Target: a bacterial DUF3467 domain-containing protein.

Target sequence: MDESKKQKPQQLQIQVNEKVADGEYANLAVITHSNAEFVFDFIRVMPGSPKANVQSRVIMTPSHAKALMLALKANIEKYEAQYGEIRMLDQQMPGYPGSVDPRMQN

Starting minibinder sequence: SKAMKEEYGDGYFTATVLRNSRDKDGNPRWIILDIDFAVDDDAKILEMEVEILAGEGNWTKEDLQELLDLVRPVLESNAKRQLDKQRAAAQ

This is the structural model for those sequences.
């Protein structure tokens, strides 16, 4: 075996900074397009509040947006193969971990 | 619609809205809307056509109007972004 040709390329390094590390829950998504761009706006609507802010705006080309759709579909299929079909009206059972105030899911 | 696109040209846009929530009784619901909308030169919405693409659970006309009111500023922000890019490209 020729191990002499094993070279690591210059490595792209990705960092997750503190502002994004925890992530954001979203219960409202708005997807808008023009001929040049898709814009994804992810919003969290809090129970009892009449106002909400866009938590994240992501911009993709049309080809990248389509690739994202295909990647999400594949990941969902793997999830369902392992854990069973996702029910669209998923009623989370009450439990200390993962229990959600109904007003927060509004 | 084709008519709105023909009338408004570059001021015509399309959005899809996904909302996951609970109704007033606490039951889960979801909806996907298709929104065709047109804006004036200041990116303020002049006309909106809404179609329900999919959904489950209890959605009243009041619920839908509240959702449309909630997303209107987002739609206008996106339209403004596109109009500003078009104007810069024409310089």
């Amino acid at each position: 075996m020729d191990e002499s040709k094993k070279q690591k390329p210059q490595q792209l390094q990705i960092q997750v900074n503190e502002k994004v590390a925890d992530g954001e829950y979203a219960n409202l998504a708005v997807i808008t397009h023009s001929n040049a761009e898709f814009v994804f706006d992810f919003i969290r609507v809090m129970p009892g509040s009449p106002k909400a802010n866009v938590q994240s705006r992501v911009i993709m080309t049309p080809s990248h947006a389509k690739a994202l759709m295909l990647a999400l579909k594949a990941n969902i299929e793997k999830y369902e193969a392992q854990y069973g079909e996702i029910r669209m009206l998923d009623q989370q059972m009450p439990g200390y971990p993962g229990s959600v105030d109904p007003r927060m899911q509004n | 619609s084709k008519a709105m696109k023909e009338e408004y040209g570059d001021g015509y846009f399309t959005a899809t809205v996904l909302r996951n929530s609970r109704d007033k009784d606490g039951n889960p619901r979801w909806i996907i809307l298709d929104i065709d909308f047109a804006v004036d030169d200041d990116a303020k919405i002049l006309e909106m056509e809404v179609e329900i693409l999919a959904g489950e659970g209890n959605w009243t006309k009041e619920d839908l109007q509240e959702l449309l009111d909630l997303v209107r500023p987002v739609l206008e922000s996106n339209a403004k972004r596109q109009l500003d890019k078009q104007r810069a490209a024409a310089q």

All structures and binding outcomes described here are computational predictions, and none has been measured.

## Step 1: A15F+L67H

The binder mutations A15F+L67H, in strand 1 and helix 2, sharply reduce predicted binding relative to the starting design. Originally, A15 rests against target T32 and L67 only grazes target L28. The variant cannot be placed reliably on the target. A phenyl ring may be too large for the space a methyl group occupied, although the two mutations are not separated.

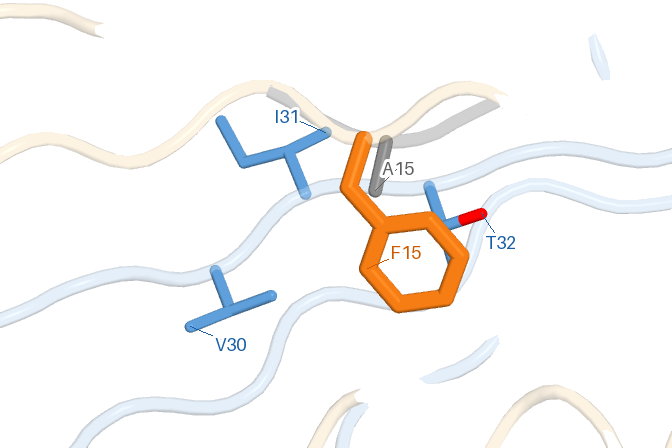
Binder A15F near target V30, I31 and T32, with the old side chain gray, the new one orange and target residues blue. Each close-up shows one of several predicted models, with close polar atoms joined by dashes; some don't hold up in repeat predictions, and the text doesn't count them.

## Step 2: N78D

N78D, in helix 2, leaves predicted binding essentially unchanged. The asparagine hydrogen-bonds to target T32 and D41 and lies against T32 and V39. Aspartate, whose charged side chain cannot donate hydrogen bonds, retains only the T32 packing. An added hydrogen bond from binder T14 to target H33 may offset the loss.

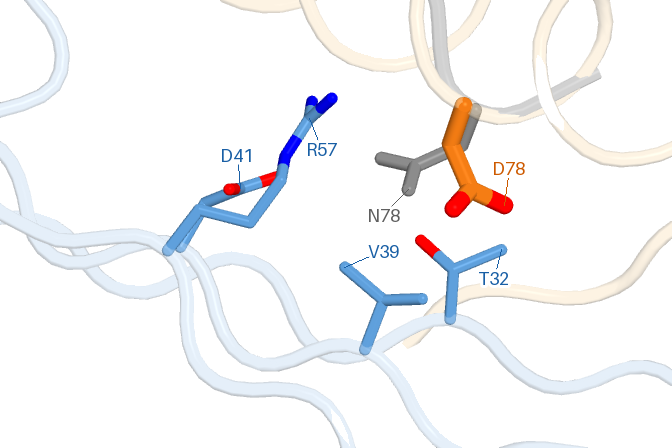
Binder N78D with target T32, V39, D41 and R57.

## Step 3: R29K

With R29K in strand 2, the design ranks level with the start. Arginine brushes target L89, whereas lysine has no lasting partner. The binder shifts, and its P28 and W30 lose contact with target L89, which suggests that this loop contact is dispensable here.

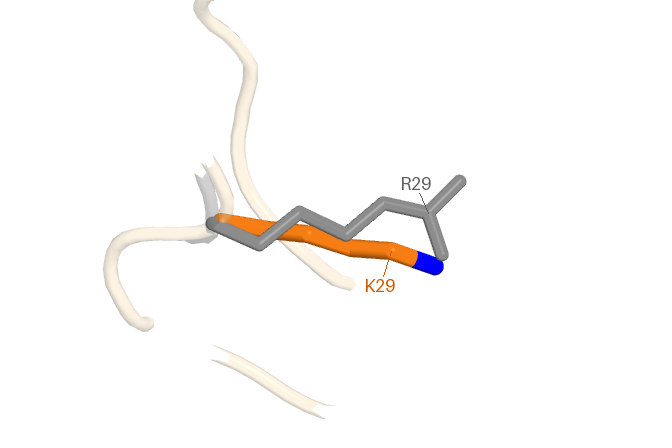
Binder R29K, with the old binder overlaid on the new pose and no target residue close enough to draw.

## Step 4: R29M+L70K

R29M+L70K makes no appreciable difference to predicted binding. M29 finds no stable contact. In helix 2, L70 touches target L28 and V45, while K70 keeps only V45, plausibly through its aliphatic stem. The binder repositions, bringing its I52 against target M93.

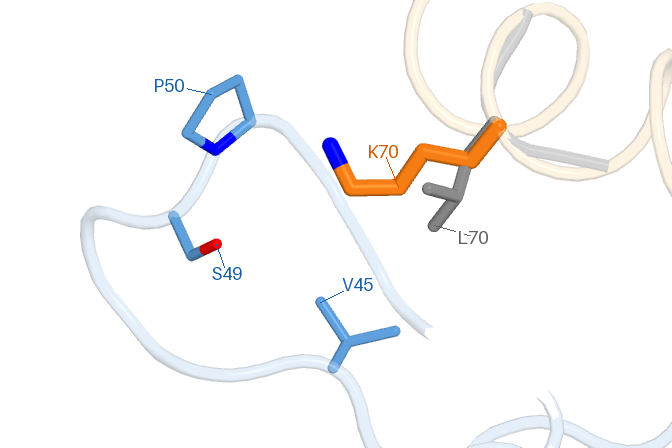
Binder L70K near target V45, S49 and P50, with the old binder overlaid on the new pose.

## Step 5: N20L+S77G

Predicted binding is about the same after N20L+S77G. In strand 1, L20 preserves the main-chain hydrogen bond with target N27, which needs no polar side chain, and adds packing there. G77 gives up the helix 2 hydrogen bond to target R57, but binder N78 gains one to that arginine, possibly compensating.

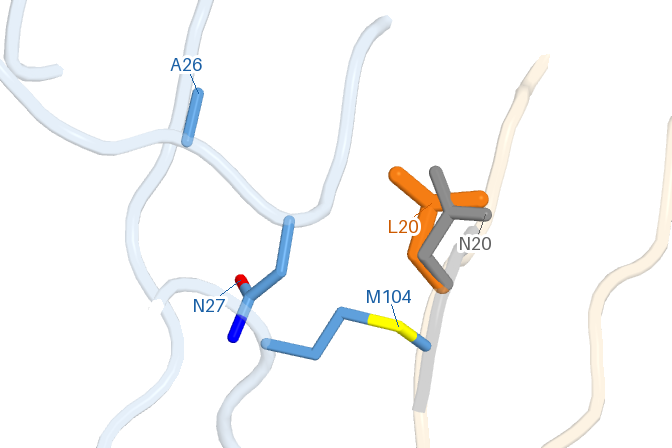
Binder N20L with target A26, N27 and M104.

## Step 6: R19K+P28K

The R19K+P28K variant ranks alongside the starting design. In strand 1, K19 still lies against target L28 and V45 but lacks the arginine's hydrogen bond to the N27 backbone. In strand 2, K28 trades proline's contact with target L89 for packing and a salt bridge with D90. The gains and losses may cancel.

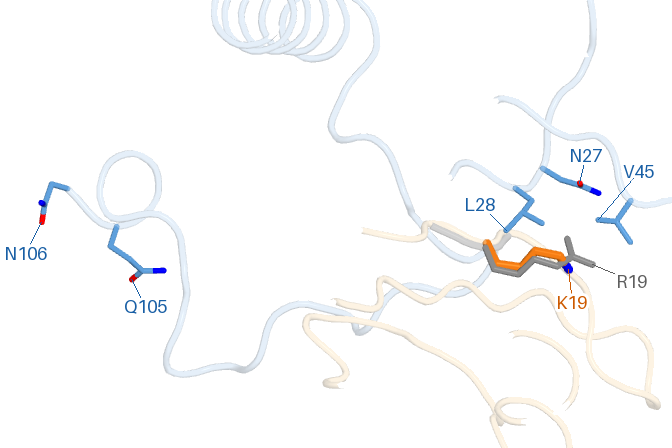
Binder R19K with target N27, L28, V45, Q105 and N106.

## Step 7: L75V+K85R

L75V+K85R, both in helix 2, leaves the ranking much as it was. Either residue at position 75 only skims target V30, and R85 reproduces the lysine's packing and salt bridge with target E37, as expected when positive charge is conserved.

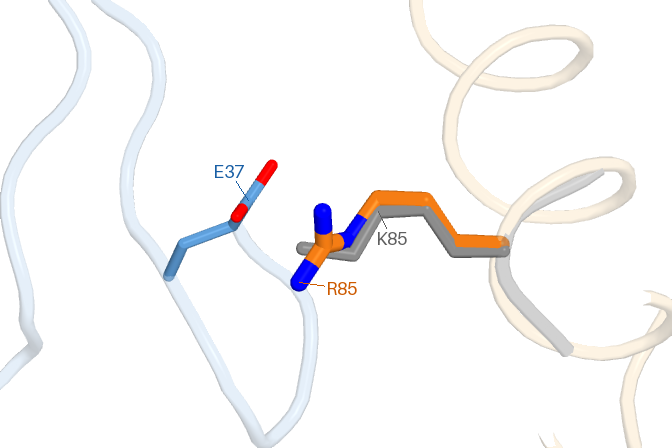
Binder K85R beside target E37.

## Step 8: E56I+L70I

Predicted binding holds steady with E56I+L70I. Position 56, in strand 3, moves from target L89 to M88, another hydrophobic partner, while I70 keeps target V45 and loses L28. The binder shifts and sheds further packing against target L89 and E37 without evident cost.

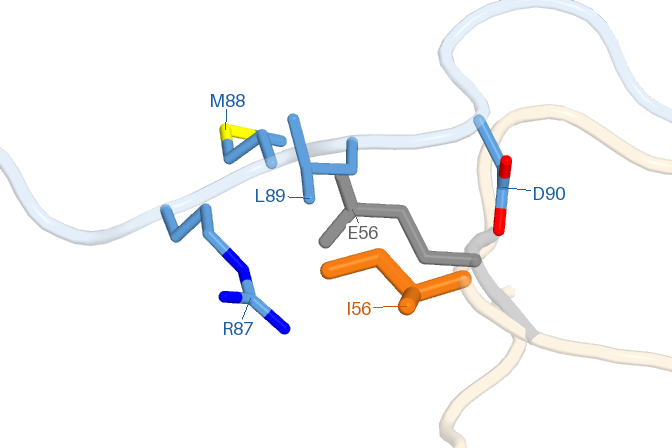
Binder E56I near target R87, M88, L89 and D90, with the old binder overlaid on the new pose.

## Step 9: A15L

A15L alone ranks far below the starting design, which remains the best design so far. Alanine fits against target T32, but leucine yields no dependable model of the complex. Since binder T14 and T16 form backbone hydrogen bonds with the target strand, extra bulk between them probably obstructs strand pairing.

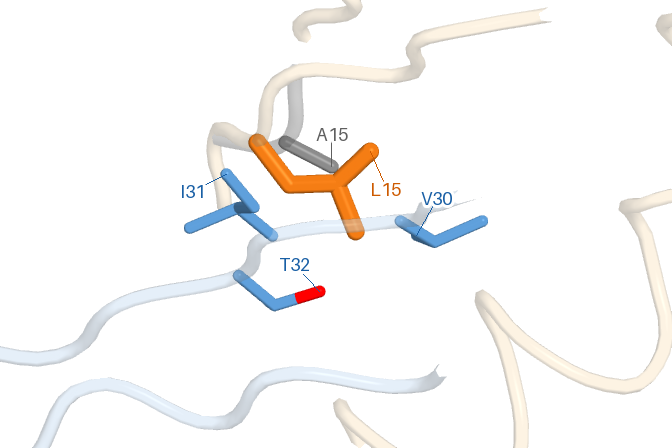
Binder A15L near target V30, I31 and T32, with the variant overlaid on the earlier pose.

## Step 10: R19T+Q82H

R19T+Q82H improves predicted binding, and both mutations are carried forward. T19 retains the hydrogen bond to the target N27 backbone and the contact with L28, but no longer reaches V45. In helix 2, H82 keeps glutamine's packing and hydrogen bond with target S34 while losing the bond to E37. The pose also changes. These mostly lost contacts do not explain the gain, and neither mutation can be credited alone.

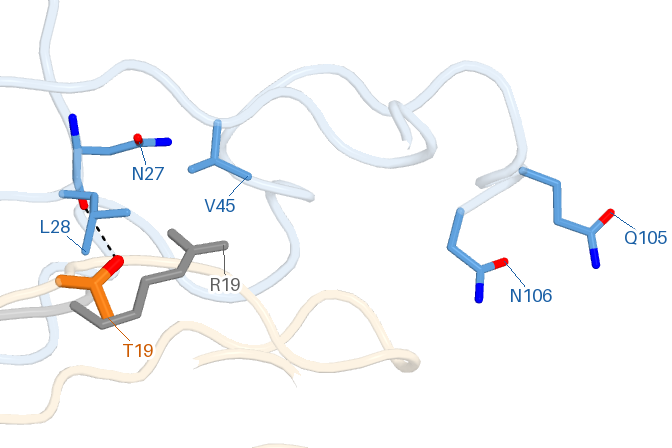
Binder R19T with target N27, L28, V45, Q105 and N106.

## Step 11: E56L

Adding E56L to the best design so far reduces predicted binding. Glutamate sits against target L89, whereas leucine hardly reaches it once the binder shifts. A more hydrophobic side chain thus does not guarantee closer packing on this loop.

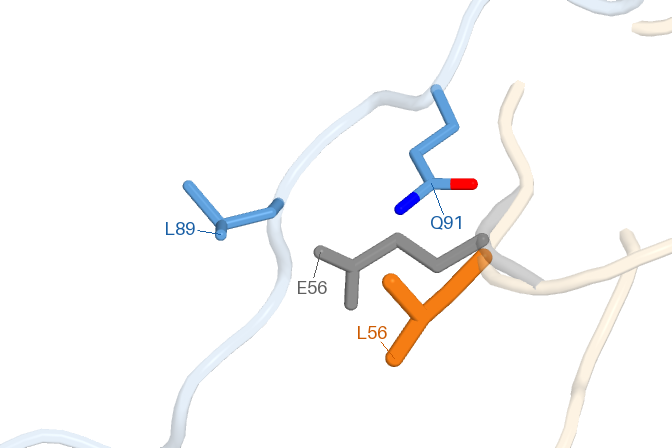
Binder E56L near target L89 and Q91, with the old binder overlaid on the new pose.

## Step 12: E56L+N78Y

E56L+N78Y ranks much lower than the best design so far. L56 makes only glancing contacts around target L89. Y78 still lies against target T32 and V39, but exchanges the D41 hydrogen bond for bonds to the H33 and S34 backbone. Binder R81 and H82 lose contact with target I59 and S34, respectively. The drop exceeds that for E56L alone, suggesting that the bulky tyrosine displaces helix 2.

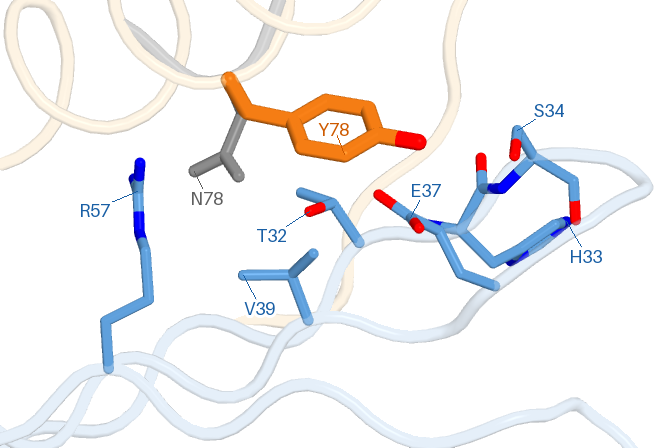
Binder N78Y among target T32, H33, S34, E37, V39 and R57, with the old binder overlaid on the new pose.

## Step 13: R29Y

Predicted binding falls steeply with R29Y. The arginine's marginal contact with target L89 disappears and the binder moves. Lysine and methionine did likewise in the starting design without penalty, so the contacts do not account for this result.

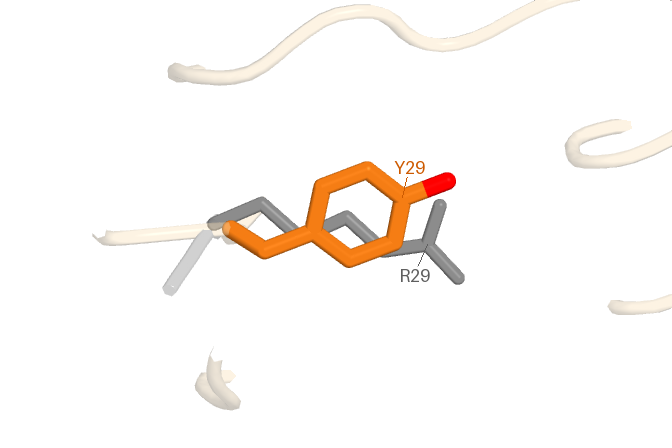
Binder R29Y, with the old binder overlaid on the new pose and no target residue within drawing range.

## Step 14: A15K+R81Y

A15K+R81Y greatly reduces predicted binding, and no reliable bound arrangement emerges. Previously, A15 touched target T32, while R81 in helix 2 lay against target I59 and formed a salt bridge with E37. Tyrosine cannot supply that charge, but crowding at position 15 may suffice to explain the drop, as with phenylalanine and leucine.

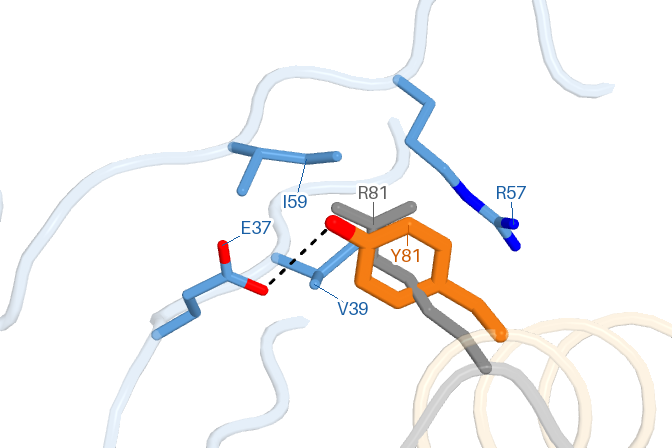
Binder R81Y with target E37, V39, R57 and I59.

## Step 15: N20F

N20F ranks about equal to the best design so far and is not retained. The backbone hydrogen bond with target N27 persists, and the ring adds contact with target M88. As with leucine, the main chain seems to matter more here than the side chain.

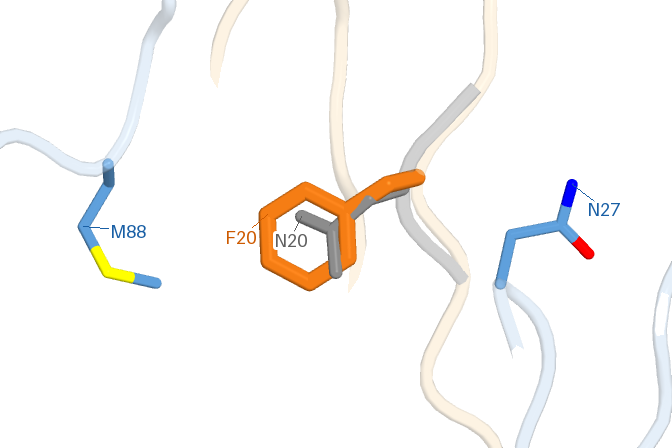
Binder N20F with target N27 and M88.

## Step 16: W30I

W30I, in strand 2, lowers the ranking. Isoleucine still touches target M88 and L89, but the binder shifts, its A15 leaves target T32, and its H82 hydrogen-bonds to target T32 instead of S34. The broad indole may help hold the binder in position.

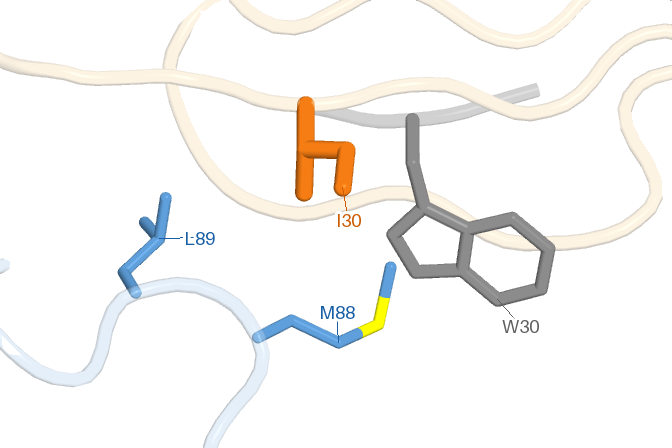
Binder W30I with target M88 and L89.

## Step 17: T19Y

With T19Y, predicted binding improves, and the mutation is kept. Tyrosine forgoes threonine's hydrogen bond to the target N27 backbone but spreads across N27, L28 and V45. Binder L70 also regains target L28. Covering this largely hydrophobic patch appears to be worth more than the lost bond.

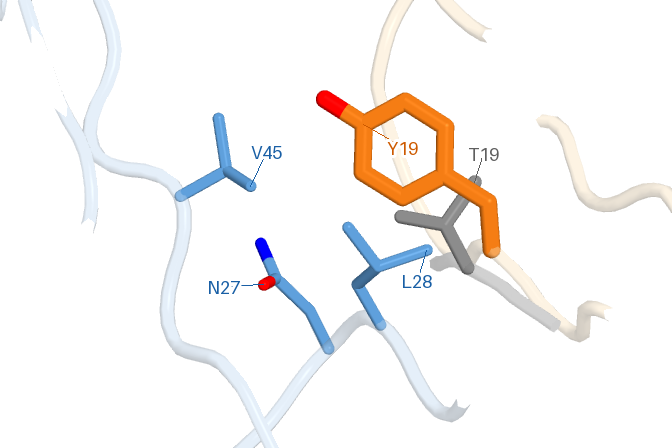
Binder T19Y with target N27, L28 and V45.

## Step 18: T16K+H82F

T16K+H82F ranks higher than the design carrying Y19, and both mutations are retained. K16 maintains the strand 1 backbone hydrogen bond with target I31. H82 by now only rests against target S34, whereas F82 contacts T32, H33, S34 and V39. This broader packing is a plausible source of the gain, although neither mutation is tested alone.

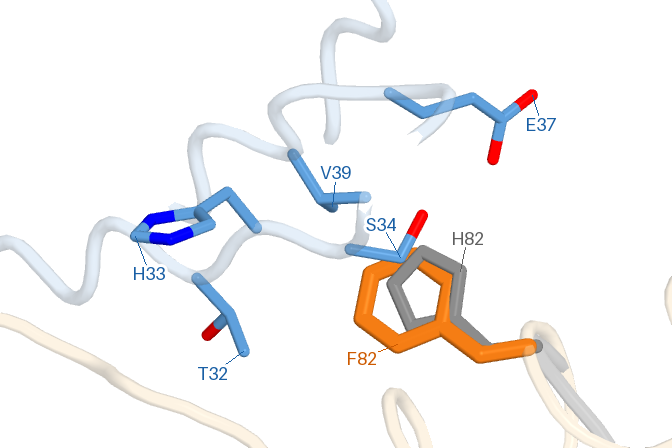
Binder H82F with target T32, H33, S34, E37 and V39.

## Final design

The best design overall carries T16K+R19Y+Q82F and ranks far above the start.

Final sequence: SKAMKEEYGDGYFTAKVLYNSRDKDGNPRWIILDIDFAVDDDAKILEMEVEILAGEGNWTKEDLQELLDLVRPVLESNAKRFLDKQRAAAQ

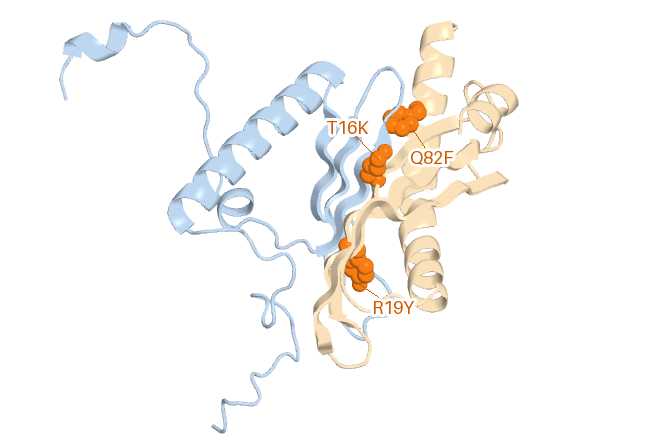
The final complex, with the target pale blue, the binder pale orange and the side chains of T16K+R19Y+Q82F as orange spheres.

## What the target wants from a binder

The predictions favor a binder strand that pairs with the target backbone, joining binder positions 14, 16, 18 and 20 to target H33, I31, A29 and N27. Side chains can vary at 16 and 20, but position 15 is best kept small. Tyrosine is favored at 19, over target L28 and V45, as is phenylalanine at 82, against target T32 to S34 and V39, though the latter appears only together with K16.

In the favored helix 2, hydrophobic L70, V71 and V74 cover target L28 and V30, a compact polar residue at 78 faces target T32, and positive residues at 81 and 85 meet target E37. Against the target's M88 and L89 loop, the models favor keeping binder W30 and E56.

The predictions argue against larger residues at binder position 15, tyrosine at 29 and probably 78, isoleucine at 30 and leucine at 56.